Side-chain recognition between a minibinder and Mediator subunit 28

The target was Mediator of RNA polymerase II transcription subunit 28 from Trichoplax, in a sequence that may represent only one domain. Its binding site was an extended, mostly helical surface on which aliphatic and aromatic side chains lay among acidic and polar ones.

Target sequence: MSENLIDQLEDNLKDCVNCIGKKLGEEDLKVVTDKFIECSQRVEDYFLKYGITQNKVKNITYGDVAQLKDELERKELLLKRNLDKLTEYQSTLDQLHQQDLTKWKE

The binder was an 81-residue miniprotein that met this surface with two helices.

Starting sequence: SDEEIEEALEEFLNAAENALEIIKDMRELAEEIEELEKKEDDDDEEEEEEEILKKIPRVLIQSRPVFPNFLQKLIELMMLL

All structures, and the direction of every change in binding, came from computation and were not checked by experiment. Each step added substitutions to the reference, meaning the best design so far, and was judged against it. Substitutions always refer to the binder, and target residues are identified as such.

Step 1, F12A+L20M+I75T, ranked about level with the starting design. In helix 1, alanine gave up the contacts of F12 with target V17 and I20, while M20 kept target L13 and also reached target E10. In helix 2, T75 lost target L83. Binder L9 settled against target I20, which may have offset the missing ring.

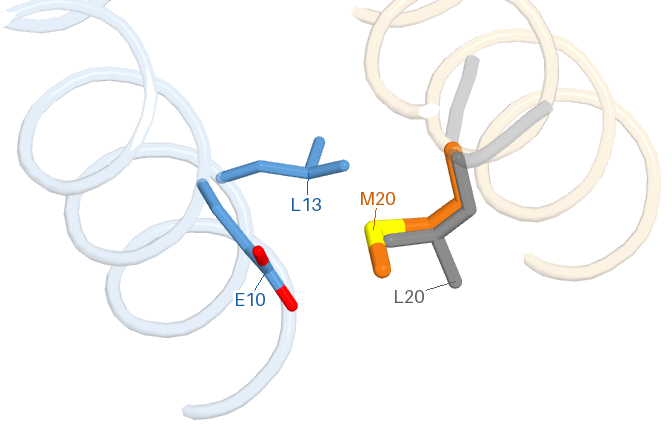
L20M beside target E10 and L13, with the old side chain in gray, the new one in orange and target residues in blue. These views use one predicted model apiece and draw its polar contacts as dashes; the discussion ignores those that don't recur across predictions.

With F12I+I23V+R27L in step 2, predicted binding was far weaker. R27, in helix 1, had formed salt bridges with target D7 and E10, whereas leucine could only rest against target E3 and I6. The smaller I12 and V23 lost target V17 and L13 respectively, and the binder shifted. Removing a positive charge from an acidic patch was a plausible cause, although thinner packing could have contributed.

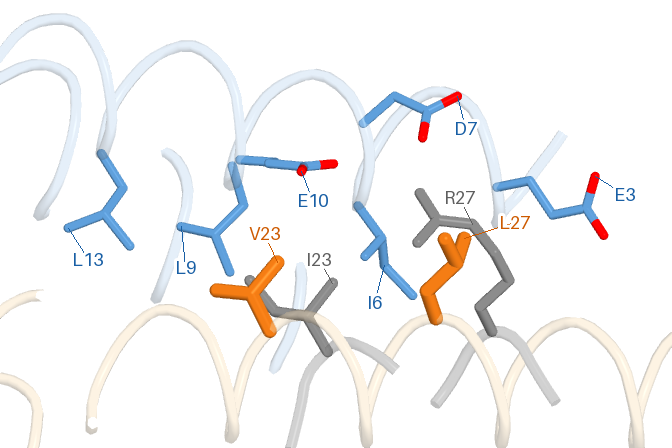
I23V and R27L with target I6, D7, E10 and L13.

Step 3 introduced R27N+A30N+R64W+Q72Y and underperformed badly in silico. No reliable arrangement of the complex emerged, so the new contacts were unknown. In the reference, A30 lay against target F47, and R64 in helix 2 paired with target E44 while touching target L72. The salt bridges of both arginines were thus removed together, which probably mattered.

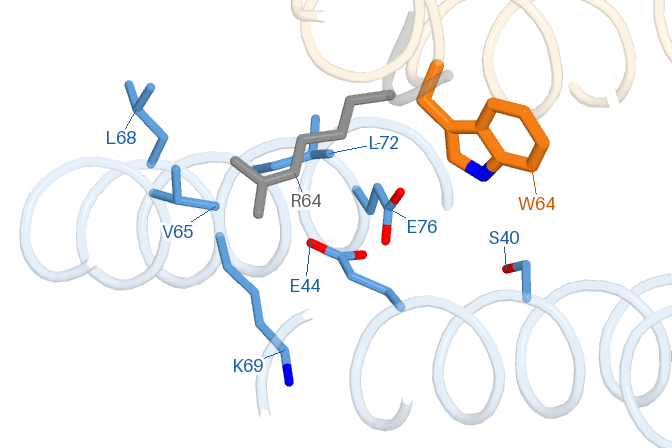
R64W, laid onto the reference pose, among target E44, L68 and L72.

The step 4 variant, I33F+L60K+R64I+F70L, was expected to be a much weaker binder. K60 took over the salt bridge to target E44 but lost the leucine's contact with target L48, and I64 lay against target K75. F33 lacked the contact with target Y46, and L70 those with target C16 and V17. A replacement charge near target E44 was apparently not enough to rescue this combination.

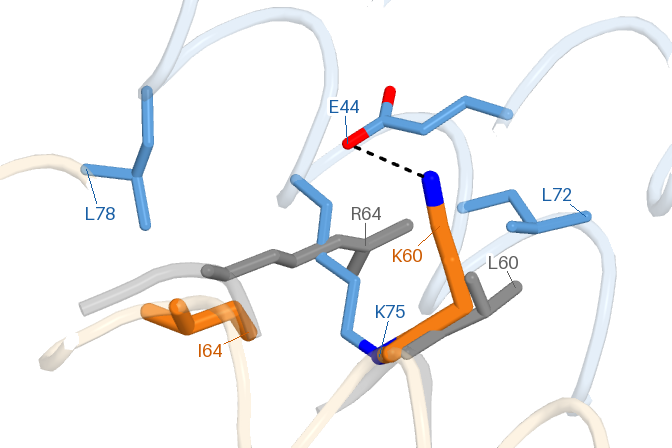
R64I and L60K near target E44, L72 and K75, with the reference laid onto the new pose.

In step 5, E31N+F70L+L81F left predicted binding essentially unchanged. N31 removed a negative charge near target E3, and the terminal F81 only grazed target I20 and G21. L70 held target L13 and F36 while again losing target C16 and V17. Its tolerance here suggested that F70L alone did not explain step 4.

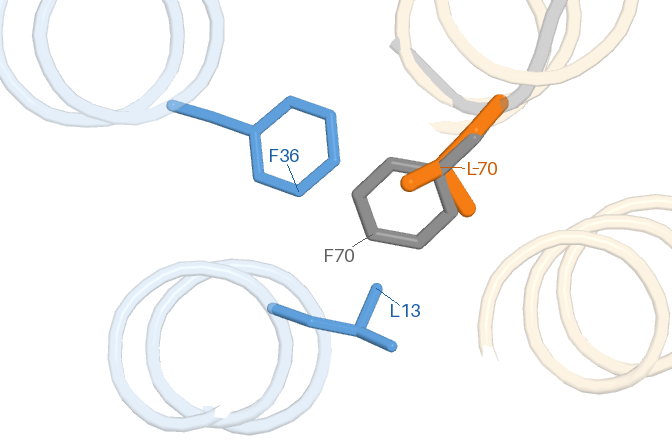
F70L with target L13 and F36, the reference superimposed on the new pose.

Step 6, F12A+Q72R+L74F, ranked neither clearly higher nor lower. In helix 2, L74 had touched target C16 and L29, and phenylalanine extended this to target I20 and T33 in a shifted pose. A12 lost its hold on the target, and position 72 still had no lasting partner. Packing gained at one position may have balanced packing lost at another.

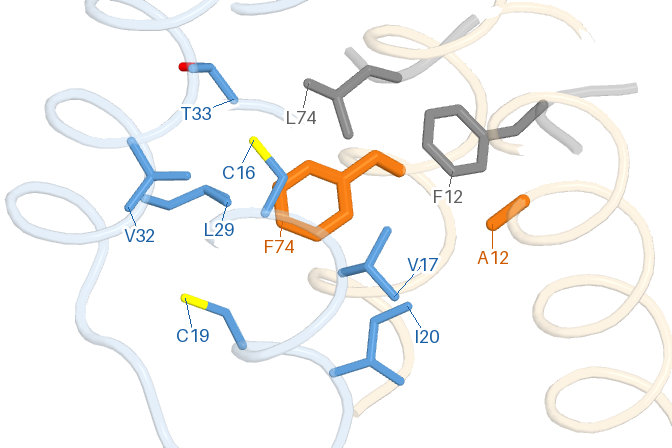
L74F and F12A with target C16, V17, I20, L29 and T33.

L74F+I75M+L77M, in step 7, also performed much like the reference in silico. F74 spread across target C16, C19, I20, L29, V32 and T33, and M77 preserved the contact with target I20. M75 lost target L83, however, and binder F70 lost target V17. The broader reach of the ring brought no net advantage in this combination.

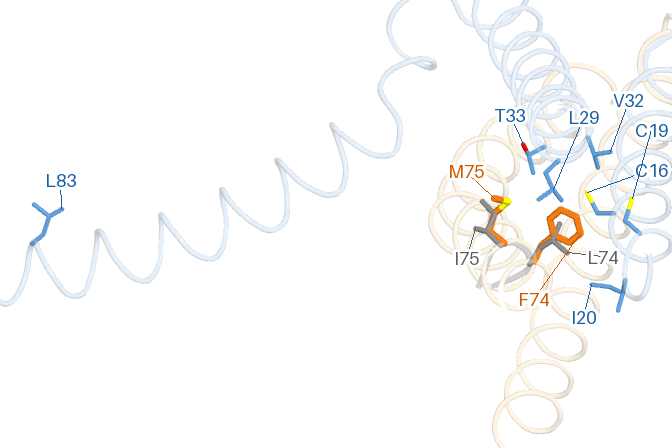
L74F and I75M with target C16, C19, V32, T33 and L83.

Step 8 combined E34Y+E49L+F67V+F70W and ranked lower. F67, in helix 2, had lain against target L9, F36 and S40; valine kept only F36 of these and picked up target L79. The bulkier W70 traded target V17 for T33, Y34 lost a hydrogen bond to target S2, and the pose moved. L49 added target Y50 and K58, but the disturbances elsewhere seemed to outweigh any benefit.

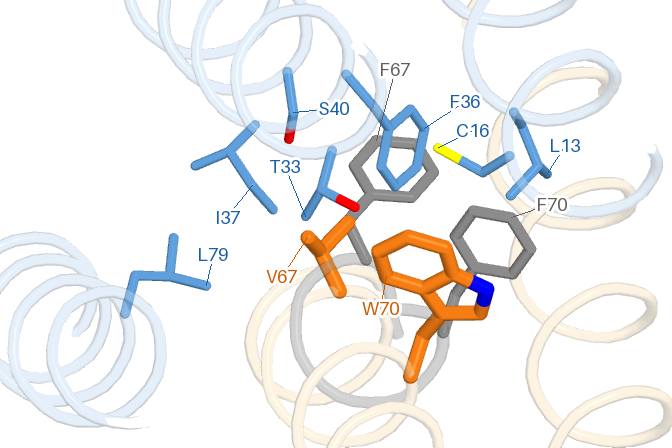
F70W and F67V with target L13, T33, F36, S40 and L79.

For R27M+E34Q+L53F+K54Q in step 9, predicted binding was much weaker. Methionine reached target I6 and E10 but could not form the arginine's salt bridges, suggesting that length was no substitute for charge at position 27. Q34 also lost the hydrogen bond to target S2. As the binder shifted, F53 gave up target G51, K58 and I60 and met target K56, so the cost may have been shared.

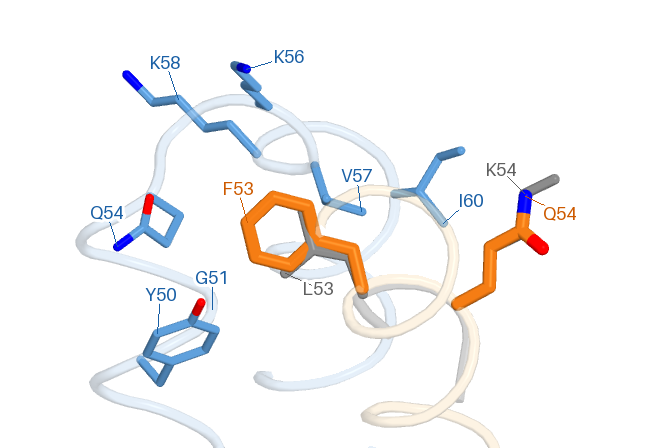
L53F and K54Q near target Y50, G51, Q54, K56 and I60.

Step 10, R27Y+I56F+R64K+M79N, ranked far lower. The binder adopted a different pose, in which Y27 had left the acidic patch and only brushed target Y46. F56 lost target F47 and Y50, and N79 lost target L86. K64 touched target E44 without a salt bridge, although so large a rearrangement made this a poor test of lysine itself.

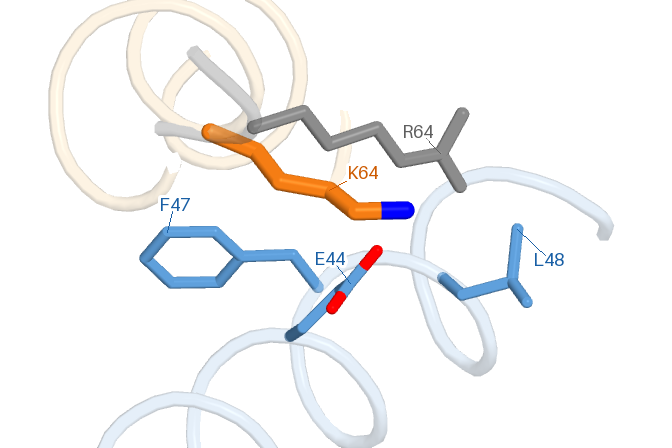
R64K near target E44, F47 and L48, with the reference laid onto the new pose.

The step 11 design, E6A+F12A+E34K, was expected to bind about as well as the reference. In helix 1, E34 had hydrogen-bonded to target S2 while sitting near the like charge of target E3. Lysine exchanged that bond for a salt bridge with E3. A6 stayed clear of the target and A12 again lost its packing, so the charge reversal was either of little value or masked by the losses.

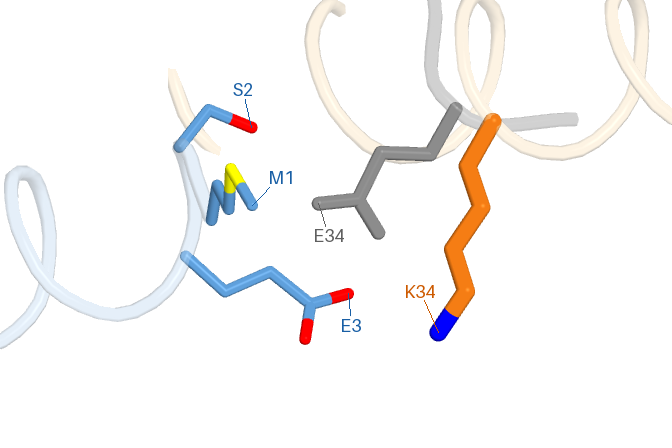
E34K beside target M1, S2 and E3.

In step 12, A30E+K54L+R64Q underperformed by a wide margin in silico. The binder could not be placed with confidence. Position 54 had made no lasting contact in the reference, so the likelier causes were a carboxylate where A30 had met the ring of target F47, and a neutral residue where R64 had paired with target E44.

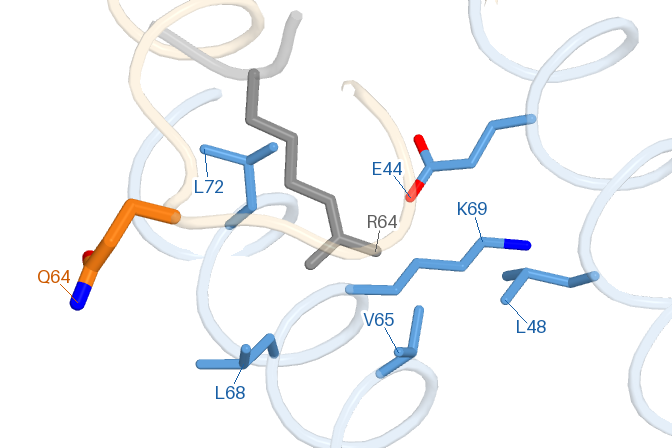
R64Q, superimposed on the reference pose, with target E44, L68 and L72.

Step 13 made F12Y+R64F+M78Y, and predicted binding was again far weaker. No dependable pose was obtained. Tyrosines replaced two nonpolar residues that had flanked target I20, and phenylalanine removed the charge facing target E44. Because A30 was intact this time, suspicion fell more heavily on the loss of R64, though it was not isolated.

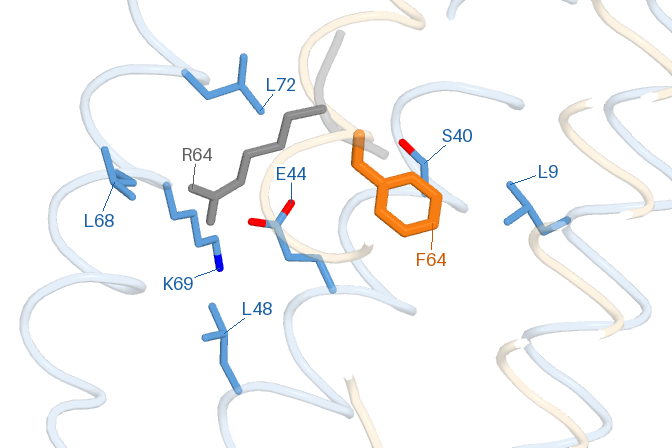
R64F, laid onto the reference pose, near target S40, E44, L68 and L72.

F12L+E37V+F67T, in step 14, ranked much lower. L12 retained target I20, and E37 had only skimmed target Y50 before its replacement. T67 kept target F36, met target L79 and hydrogen-bonded to target S40, but like the earlier valine it did not reach target L9. As position 12 had tolerated even alanine, the missing ring at 67 was the most likely cause.

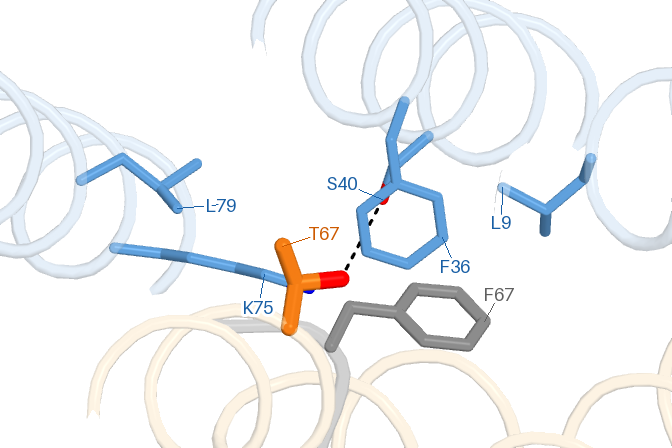
F67T with target L9, F36, S40 and L79.

Step 15, E46Y+L74W+M78Y+M79N, gave a design expected to be a weaker binder. W74 and Y78 formed hydrogen bonds to the target backbone at C16 and L24 respectively, and Y46 lay against target K58. Yet Y78 abandoned the methionine's contacts with target C19, I20 and L29, and N79 lost target L86. The new bonds apparently did not repay the lost nonpolar packing, and the starting design remained the reference.

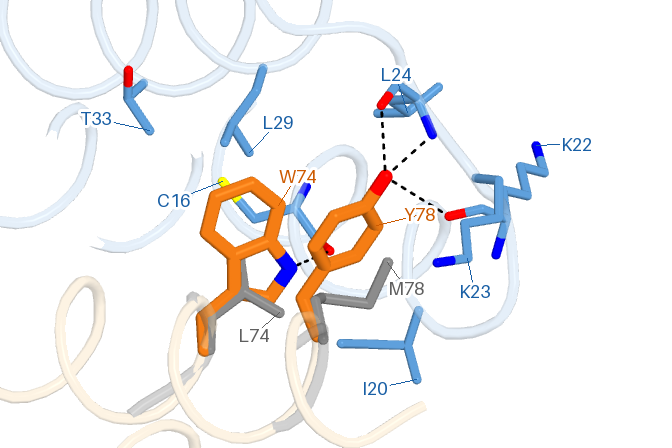
L74W and M78Y near target C16, I20, L24 and L29, with the reference laid onto the new pose.

In step 16, E31Q+D43E+L74F+L81Q outperformed the reference in silico and replaced it. Q31 turned a like-charge encounter with target E3 into a hydrogen bond. F74 again added target C19, I20, V32 and T33 to the leucine's contacts. At the terminus, where leucine had scarcely met target I20, Q81 bonded to the backbone of target G21, while E43 had no steady partner. Since L74F had twice appeared without a net gain, the glutamines may have contributed, or the ring may have benefited from the retention of F12 and I75.

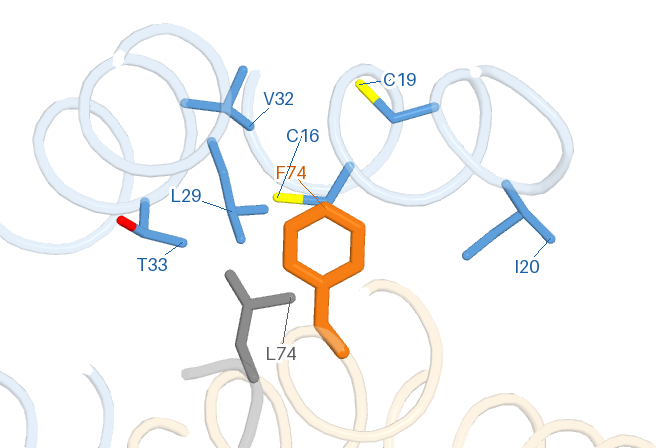
L74F among target C16, C19, I20, L29, V32 and T33.

Step 17 added L9A+E49L+L80M, and predicted binding was stronger. In helix 2, E49 had touched only target Q54, whereas leucine also met target Y50 and K58, whose ring and long carbon chain offer nonpolar surface. Neither A9 nor M80 kept up a contact with the target. E49L was therefore the likeliest contributor, although it was never tried alone and had not saved step 8. All three substitutions were carried into the reference.

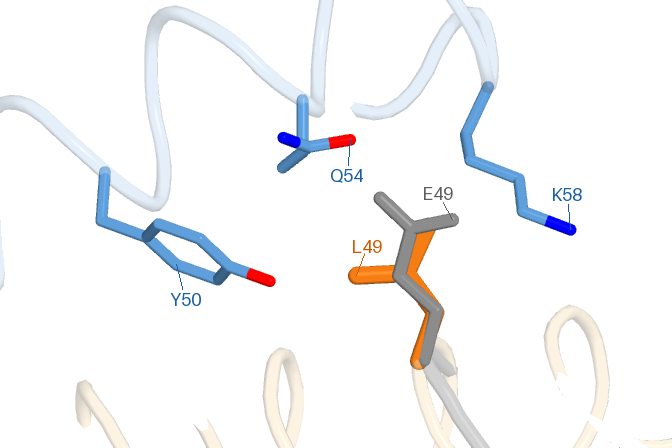
E49L with target Y50, Q54 and K58, the previous reference superimposed on the new pose.

Step 18, A30F+I33N+R64W+L71W, ranked far below that reference. The complex could not be modelled reliably. In the reference, A30 met target F47, I33 lay against target Y46, F47 and Y50, and L71 against target T33, F36 and I37. R64 by now hydrogen-bonded to the backbone of target L68. Large rings may have crowded these sites, and asparagine was probably a poor match for the aromatic patch.

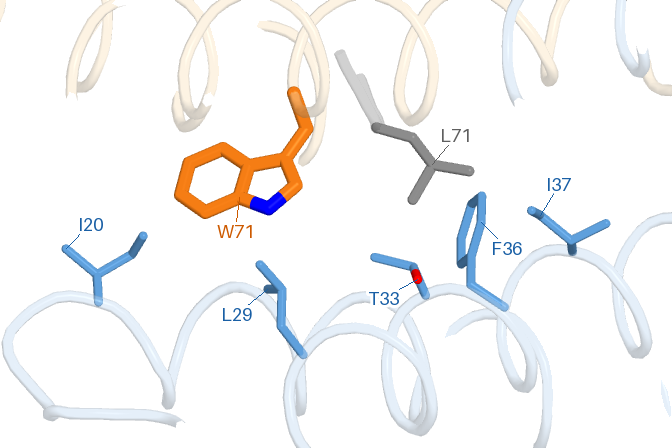
L71W, laid onto the reference pose, with target T33, F36 and I37.

The best design overall was that of step 17, carrying L9A+E31Q+D43E+E49L+L74F+L80M+L81Q. It ranked higher than the starting design, and its interface was predicted with confidence.

Final sequence: SDEEIEEAAEEFLNAAENALEIIKDMRELAQEIEELEKKEDDEDEEEELEEILKKIPRVLIQSRPVFPNFLQKFIELMMMQ

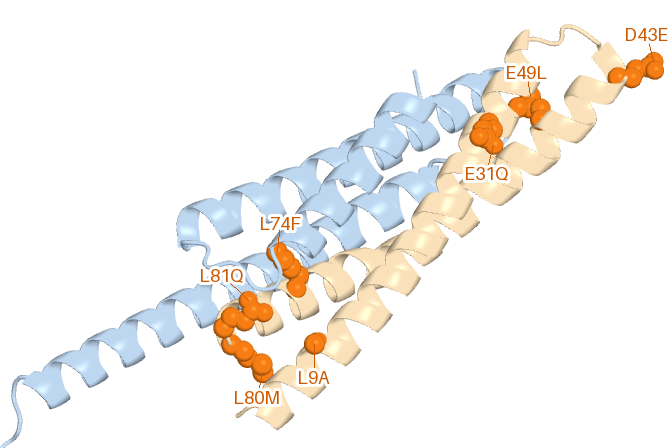
The whole final complex, with the target in pale blue, the binder in pale orange and side chains that differ from the start as orange spheres.

The predictions favored a long nonpolar face on the binder. F67, F70 and L71 gathered around target F36, while F74, L77 and M78 covered the region around target I20. L20 and I23 met target L13, and binder M26, L29, A30, I33, I56 and L60 surrounded target F47, with L49 and L53 extending the face to target Q54. A ring seemed important at 67, whereas position 70 tolerated leucine and position 12 alanine. Phenylalanine at 74, leucine at 49 and hydrogen-bonding glutamines at 31 and 81 belonged to the favored combinations, though none was shown to help alone.

The predictions also favored keeping both interface arginines: R27 against target D7 and E10, and R64 against target L72, paired with target E44 at the start and with the backbone of target L68 at the end. Every variant that replaced either ranked far lower, always in company with other substitutions. The changes to avoid, on this computed evidence, were removing those arginines, shrinking F67 and, less certainly, enlarging A30 or exchanging the nonpolar packing of M78 for a hydrogen bond.